# Side-chain replacements in a minibinder against a Dehalococcoidia peroxiredoxin

Target, a thioredoxin-dependent peroxiredoxin from a Dehalococcoidia bacterium: MLEVGTQAPDFTVTLGSGDTFTLSDHRGRNVVLFFYPMAFTHGCSAEVGGFCESYGDISAWNAVVIGLSTNKVGTVRRFGEKLGTPFPMGSDTKGKIRKLYDAERLFGLITSRITYVIDGDGVIRGAFHSEFMISGHIQNALQTLESIA

Starting binder, 69 residues: SEKEEIEKIIKEIAVVAKQFKIDYIDMIKKIKKGDDGMSDDDIEEIKETYIQIVKLLDLQIKLLEKANN

A model of the two together, with the target as the first chain:
């Protein structure tokens, strides 16, 4: 897991919409970046749903949200549509971004469930890893955003 | 010790493999009900990924147990 206080690596990812997201385009705003193992599974649906429920609160802290998995573009699009996500879902099919963010476990076999909070200067201000405490990802993101303000 | 560290890794892999199996069973139940929002390609992608991950996790456990004994 990347250390708090370090510069978040820049990246560009294809979204479920077909558009792209580039981290450095979001300077001046906070970014909540979360990695999840696999679309349509119960734990990942609960995590994305939790971010949906708290999106208003997160946005109030001048923050955008993006979720990444290694699923294909069409898969992340349909997953986001099913859950009604108000934020983009990115397709990291080659696992390049999860590797940059040290969001791999078990020798690079699977995505680690990690949430980063990146401030308006691109600095990591929060990093939370839990495979089982799904609500902890949302609570740690909100707590970190509040501490920046 | 090295043996204790290997045993912790084995236990972690086993927990992950069990959770993946539970998630897969739950997903199959949702597919049978028809309220999943997945295309046929999505279902196939996720089935193939799940099967490969569980198979590789089980293999990792066996290799680590052999190396630890």

The binder sets two helices and their connecting loop against the target. At one end of the site, it meets the nonpolar target residues Leu106, Phe107, Leu109 and Ile110. It also covers target Met38 and Phe40 and reaches a polar patch of Asn71, Lys72, Thr75, Arg78 and Lys82.

All structures here are computer models, and all binding effects are predicted from them rather than measured. Each variant carries replacements in the binder and is compared with the current lead, initially the starting design.

## Valine 16 to serine, tyrosine 50 to leucine

This variant shows a predicted gain in affinity. On the first helix, Val16 packs against target Leu106, whereas Ser16 only grazes target Arg105. On the second, Tyr50 has no stable contact, but Leu50 reaches target Met38, a plausible source of the gain. Binder Met27 and Lys30 also engage target Phe40. The variant becomes the current lead.

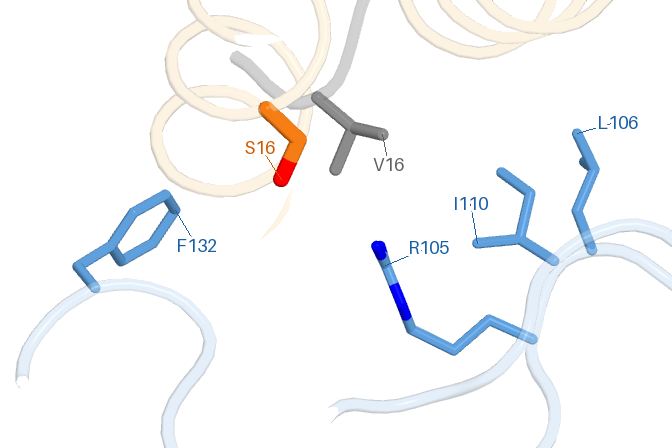
Valine 16 to serine near target Arg105 and Leu106, with the old side chain gray, the new one orange and target residues blue. In every panel, a dashed line is a polar contact in that particular model; the description keeps to bonds found in a majority of the models.

## Aspartate 36 to asparagine, glutamine 60 to glutamate

Predicted binding is far worse than that of the current lead, and no reliable pose emerges. Loop residue Asp36 only brushes target Phe40 and Lys82, and second-helix Gln60 has no lasting contact. Both replacements alter charge, but these sparse contacts do not explain the drop.

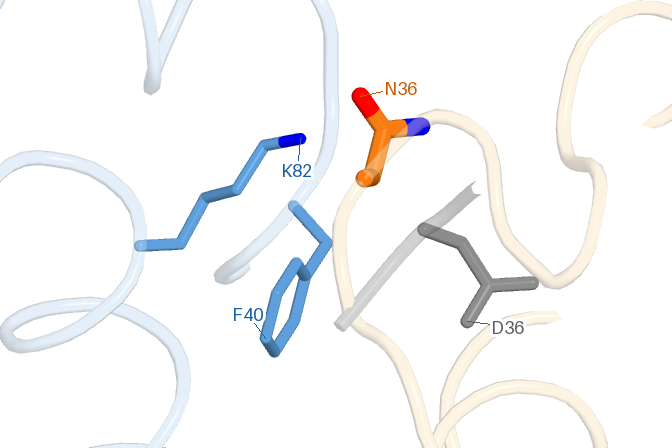
Aspartate 36 to asparagine, with target Phe40 and Lys82.

## Methionine 27 to valine, aspartate 42 to tyrosine

These replacements greatly weaken modelled binding and leave the pose uncertain. Met27 rests on target Phe40, while second-helix Asp42 hydrogen-bonds to target Thr75 and forms a salt bridge with Arg78. Valine has less reach, and bulky, neutral tyrosine cannot keep the charge pair.

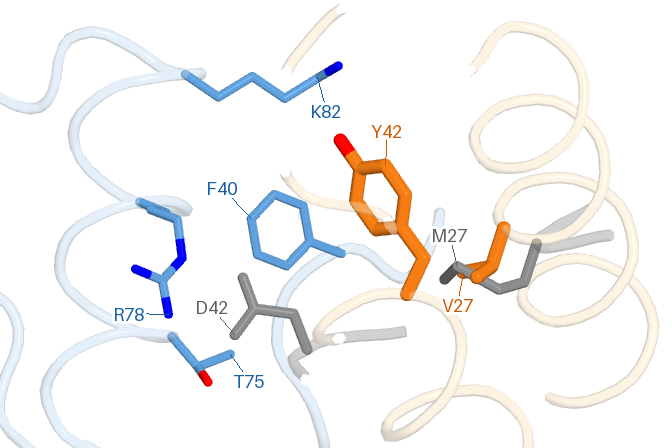
Aspartate 42 to tyrosine and methionine 27 to valine, overlaid on the earlier pose with target Phe40, Thr75 and Arg78.

## Aspartate 23 to methionine, leucine 57 to tryptophan

The pair appears detrimental to predicted binding, with no dependable pose. In the lead, first-helix Asp23 touches target Thr41 and second-helix Leu57 touches target Leu106. Tryptophan may crowd the latter contact, though either replacement could be responsible.

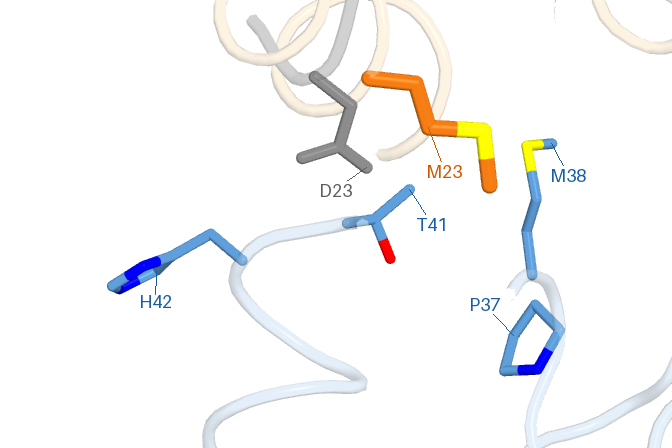
Aspartate 23 to methionine, with target Pro37, Met38, Thr41 and His42.

## Phenylalanine 20 to leucine, lysine 30 to histidine, threonine 49 to serine

The prediction is a large loss in affinity, without a settled pose. Phe20 only skims target Arg105, Lys30 hydrogen-bonds to the backbone of target Phe40, and Thr49 lies against target Met38. Histidine may be too short for that bond, and serine lacks threonine's methyl group for packing.

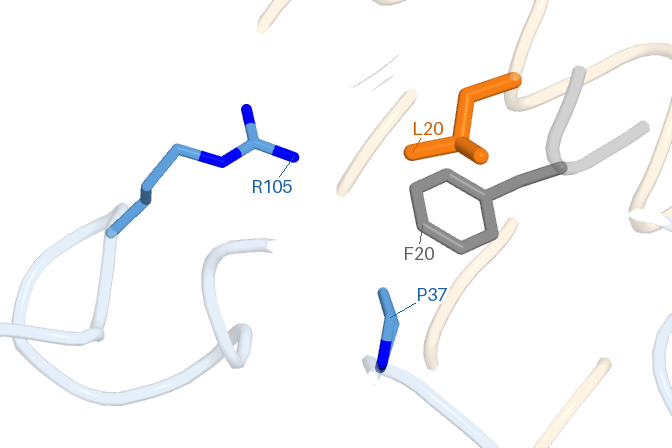
Phenylalanine 20 to leucine, overlaid on the earlier pose with target Pro37 and Arg105.

## Isoleucine 53 to tryptophan, leucine 56 to phenylalanine

Computed binding falls far below the current lead's, and the binder cannot be placed with confidence. On the second helix, Ile53 packs against target Ile110 and Leu56 against target Leu109. These aliphatic contacts may leave too little room for rigid rings.

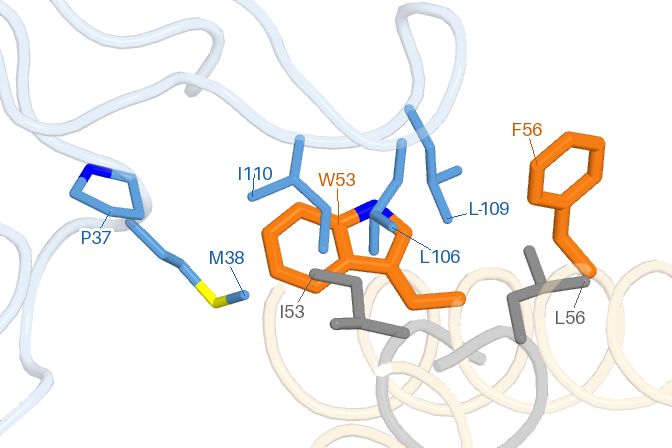
Isoleucine 53 to tryptophan and leucine 56 to phenylalanine, with target Leu106, Leu109 and Ile110.

## Aspartate 23 to tryptophan, aspartate 26 to glutamate

These first-helix replacements strengthen predicted binding. Asp23 touches only target Thr41, whereas the broad ring of Trp23 covers Pro37, Met38 and Thr41. Asp26 has no stable partner, but the longer Glu26 reaches target Thr41 and His42 and hydrogen-bonds to the His42 backbone. Binder Glu12 also gains a salt bridge with target Arg105. Both replacements are carried forward.

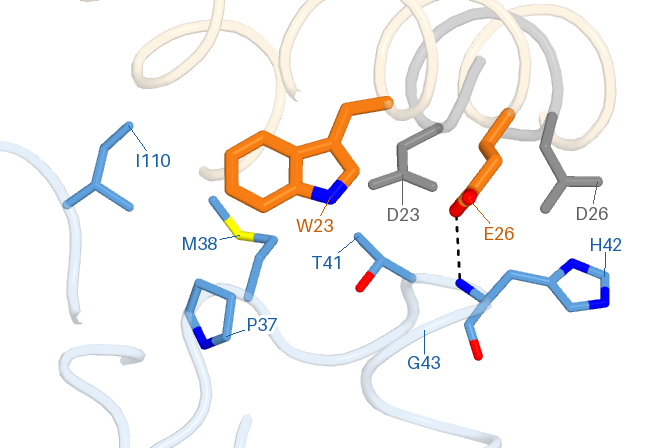
Aspartate 23 to tryptophan and aspartate 26 to glutamate, with target Pro37, Met38, Thr41 and His42.

## Glutamate 12 to leucine, glutamine 60 to phenylalanine

This combination appears unfavorable for modelled binding. Leu12 contacts target Phe107 but gives up Glu12's salt bridge to Arg105 and hydrogen bond to the Leu106 backbone. Phe60 meets target Phe107 just as Gln60 does. The added nonpolar surface probably fails to repay the lost polar bonds.

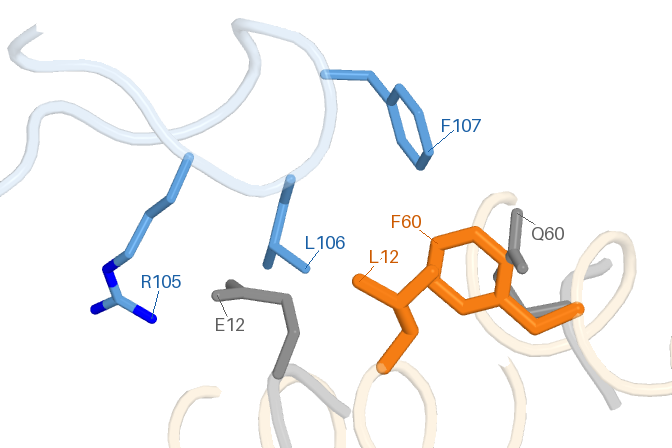
Glutamate 12 to leucine and glutamine 60 to phenylalanine, with target Arg105, Leu106 and Phe107.

## Glutamine 19 to methionine, isoleucine 53 to threonine

The variant shows a large predicted loss in affinity. Met19 packs on target Phe132, which Gln19 only grazes. However, Ile53 contacts target Leu106, Leu109 and Ile110, while the smaller, polar Thr53 scarcely reaches Ile110, likely leaving this patch underfilled. Binder Glu12 also loses its bonds to the target.

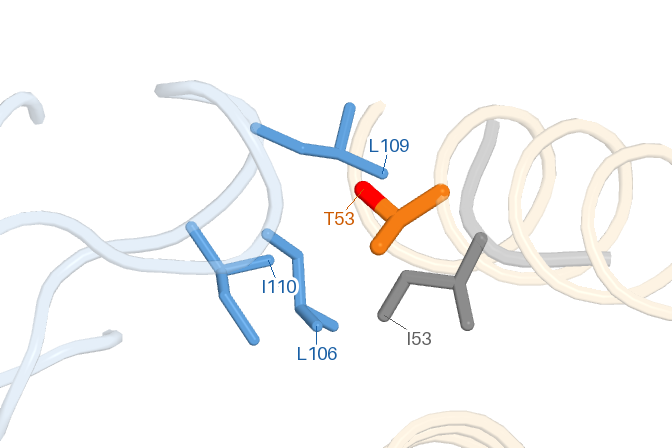
Isoleucine 53 to threonine, with target Leu106, Leu109 and Ile110.

## Aspartate 42 to histidine, isoleucine 53 to tyrosine

Binding is expected to be far worse than the current lead's, and the pose is unresolved. Histidine cannot reproduce Asp42's salt bridge with target Arg78, and tyrosine brings a polar-tipped ring to Ile53's aliphatic contacts. Either could be costly.

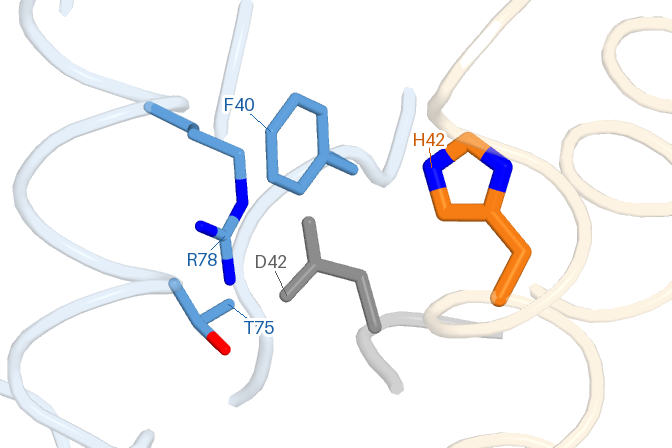
Aspartate 42 to histidine, overlaid on the earlier pose with target Phe40, Thr75 and Arg78.

## Aspartate 36 to methionine, leucine 56 to tyrosine

These replacements sharply weaken predicted binding, with no trustworthy pose. In this lead, Asp36 forms a salt bridge with target Lys82, which methionine cannot do. Leu56 sits against target Leu106, Phe107 and Leu109, where a ring may again fit poorly.

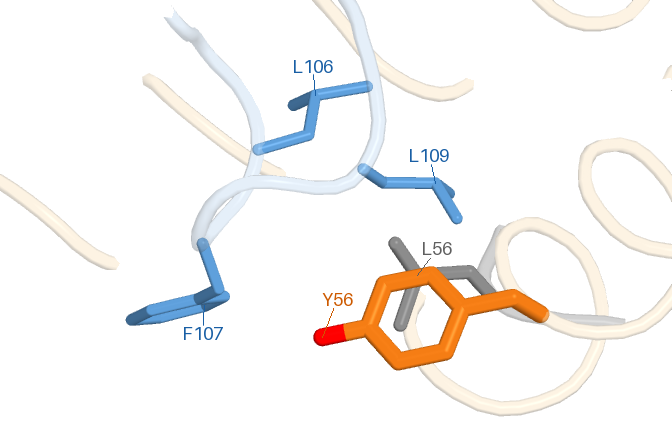
Leucine 56 to tyrosine, with target Leu106, Phe107 and Leu109.

## Aspartate 36 to glycine, isoleucine 53 to threonine

The pair appears detrimental to computed binding. Gly36 keeps the backbone hydrogen bond to target Lys82 but loses the salt bridge, and Thr53 only brushes target Leu109 and Ile110. The binder shifts and Glu12 disengages, as it does in the other Thr53 variant, suggesting that Ile53 helps seat this end.

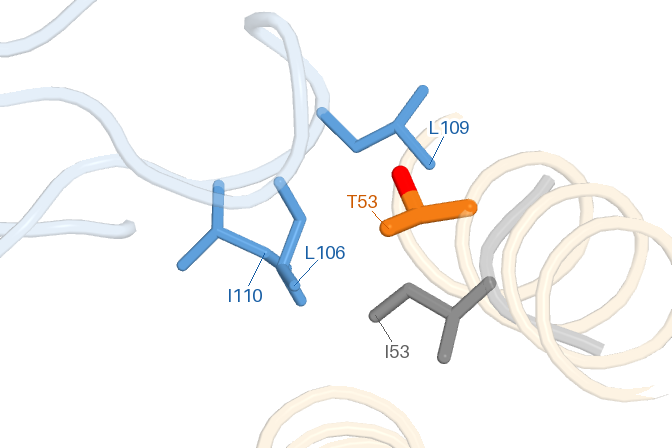
Isoleucine 53 to threonine, beside target Leu106, Leu109 and Ile110.

## Phenylalanine 20 to tyrosine, methionine 27 to isoleucine, isoleucine 31 to valine

The prediction is a gain in affinity. None of these first-helix residues holds a stable contact in the lead. Now Tyr20 packs against target Ile110 and Ile27 against target Phe40, while Val31 stays out of contact. Binder Ile46 and Leu50 also regain target Phe40 and Met38, respectively, so fuller nonpolar packing is a likely explanation. This becomes the current lead.

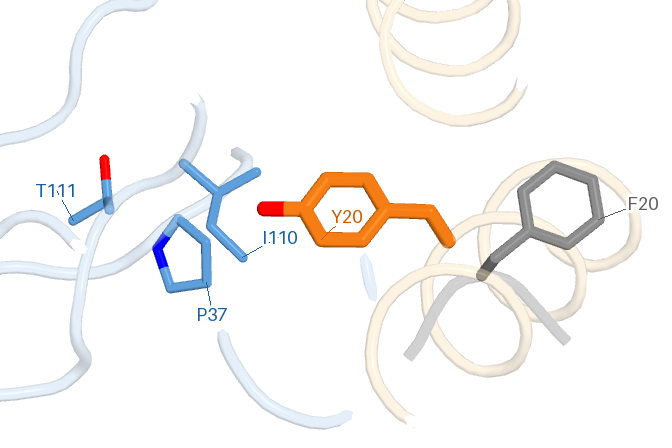
Phenylalanine 20 to tyrosine, with target Pro37, Ile110 and Thr111.

## Lysine 30 to glutamine, serine 39 to threonine

Predicted binding is on par with the current lead's. Gln30 preserves the hydrogen bond to the backbone of target Phe40 and adds one to Lys82. In the loop, Thr39 still touches target Arg78 but loses Ser39's hydrogen bond to it. The effects may cancel, and the lead stays unchanged.

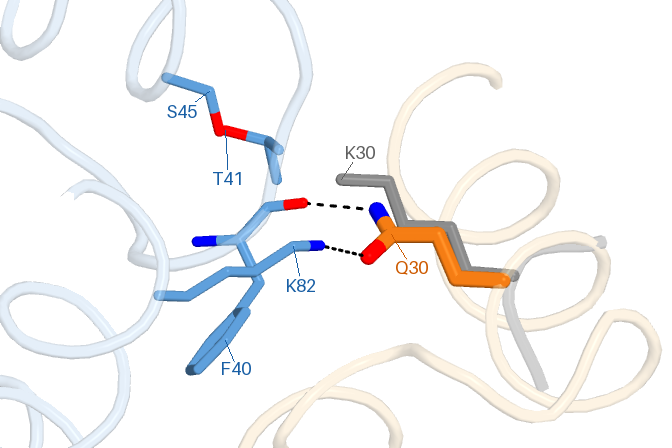
Lysine 30 to glutamine, with target Phe40, Thr41, Ser45 and Lys82.

## Serine 16 to threonine, isoleucine 43 to valine

These replacements strengthen modelled binding. Thr16 keeps Ser16's hydrogen bond to target Arg105 and adds packing against Leu106, presumably through its methyl group. Position 43 has no stable target contact with either residue, making Thr16 the likelier contributor. Both are carried forward.

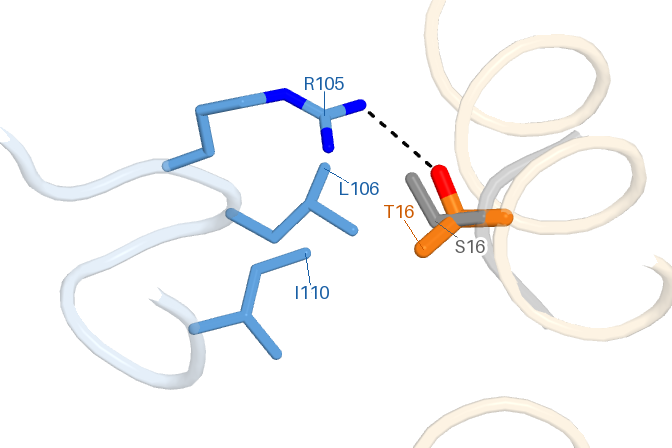
Serine 16 to threonine, with target Arg105, Leu106 and Ile110.

## Glutamate 12 to tryptophan, isoleucine 27 to tryptophan, aspartate 42 to histidine

This set appears highly detrimental to predicted binding and yields no reliable pose. It removes the acids that pair with target Arg105 and Arg78, and puts a much larger side chain where Ile27 meets target Phe40. Lost charge pairing and crowding could both contribute.

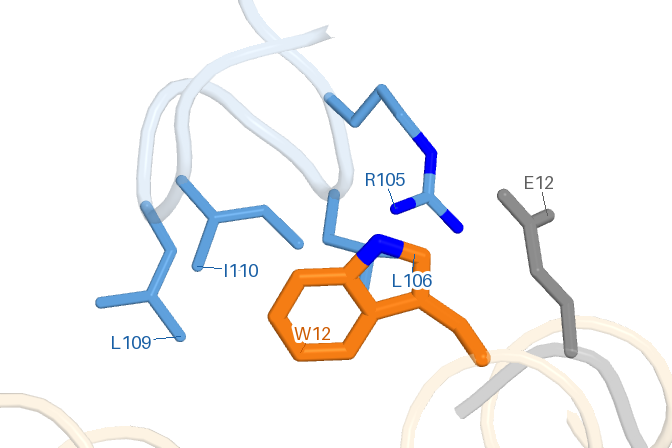
Glutamate 12 to tryptophan, overlaid on the earlier pose with target Arg105 and Leu106.

## Tyrosine 20 to glutamate, glutamate 26 to glycine

The computed result is a large loss in affinity, with the pose in doubt. Glu20 substitutes a charge for the ring that rests on target Ile110. Gly26 removes the side chain that reaches target Thr41 and His42, and may also loosen the first helix.

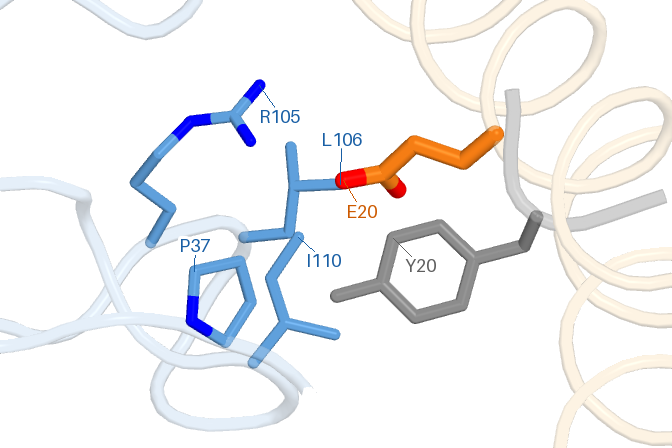
Tyrosine 20 to glutamate, overlaid on the earlier pose with target Pro37, Arg105 and Ile110.

## Isoleucine 13 to methionine, tryptophan 23 to leucine, aspartate 35 to glutamate

Predicted binding is worse than the current lead's. Met13 keeps Ile13's contact with target Leu106 and adds Phe107. Leu23, however, retains only target Thr41, losing Pro37 and Met38. In the loop, Glu35 loses Asp35's salt bridge and backbone hydrogen bond to target Lys82. These losses probably outweigh the new contact.

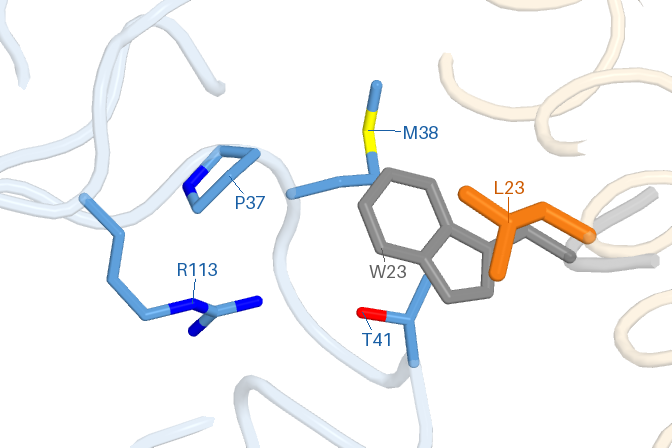
Tryptophan 23 to leucine, with target Pro37, Met38 and Thr41.

## The final design and what the target favors

The best design is the variant that introduces Thr16 and Val43: SEKEEIEKIIKEIAVTAKQYKIWYIEIIKKVKKGDDGMSDDDVEEIKETLIQIVKLLDLQIKLLEKANN

It also carries Tyr20, Trp23, Glu26, Ile27, Val31 and Leu50. Its interface is modelled with confidence, and its predicted binding is far better than the starting design's.

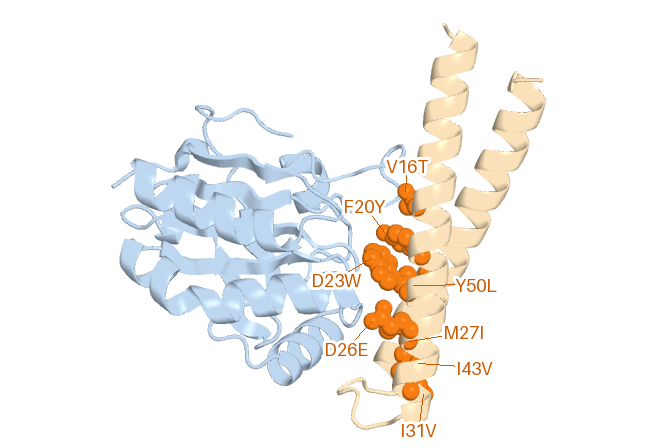
The final complex, with the target pale blue, the binder pale orange and side chains that differ from the start as orange spheres.

Every variant combines replacements, so preferences at single positions are inferences. On the binder's first helix, the predictions favor tryptophan at 23 over target Pro37, Met38 and Thr41, glutamate at 26 reaching target His42, and tyrosine at 20 against target Ile110. Threonine suits 16, between target Arg105 and Leu106. Position 30 accepts lysine or glutamine as a hydrogen-bond donor to the target backbone.

Medium-sized aliphatic side chains are favored at binder positions 27, 46 and 50 over target Met38 and Phe40, and at 53, 56 and 57 against target Leu109 and Ile110. Acids are favored opposite the target's positive charges: binder Glu12 at Arg105, Asp42 at Arg78, and loop residues Asp35 and Asp36 near Lys82. Binder Glu45, never varied, hydrogen-bonds to target Asn71 and Thr75.

The predictions argue against removing those acids, shrinking Trp23, putting threonine at 53, or introducing aromatic rings at 42, 53, 56 or 57.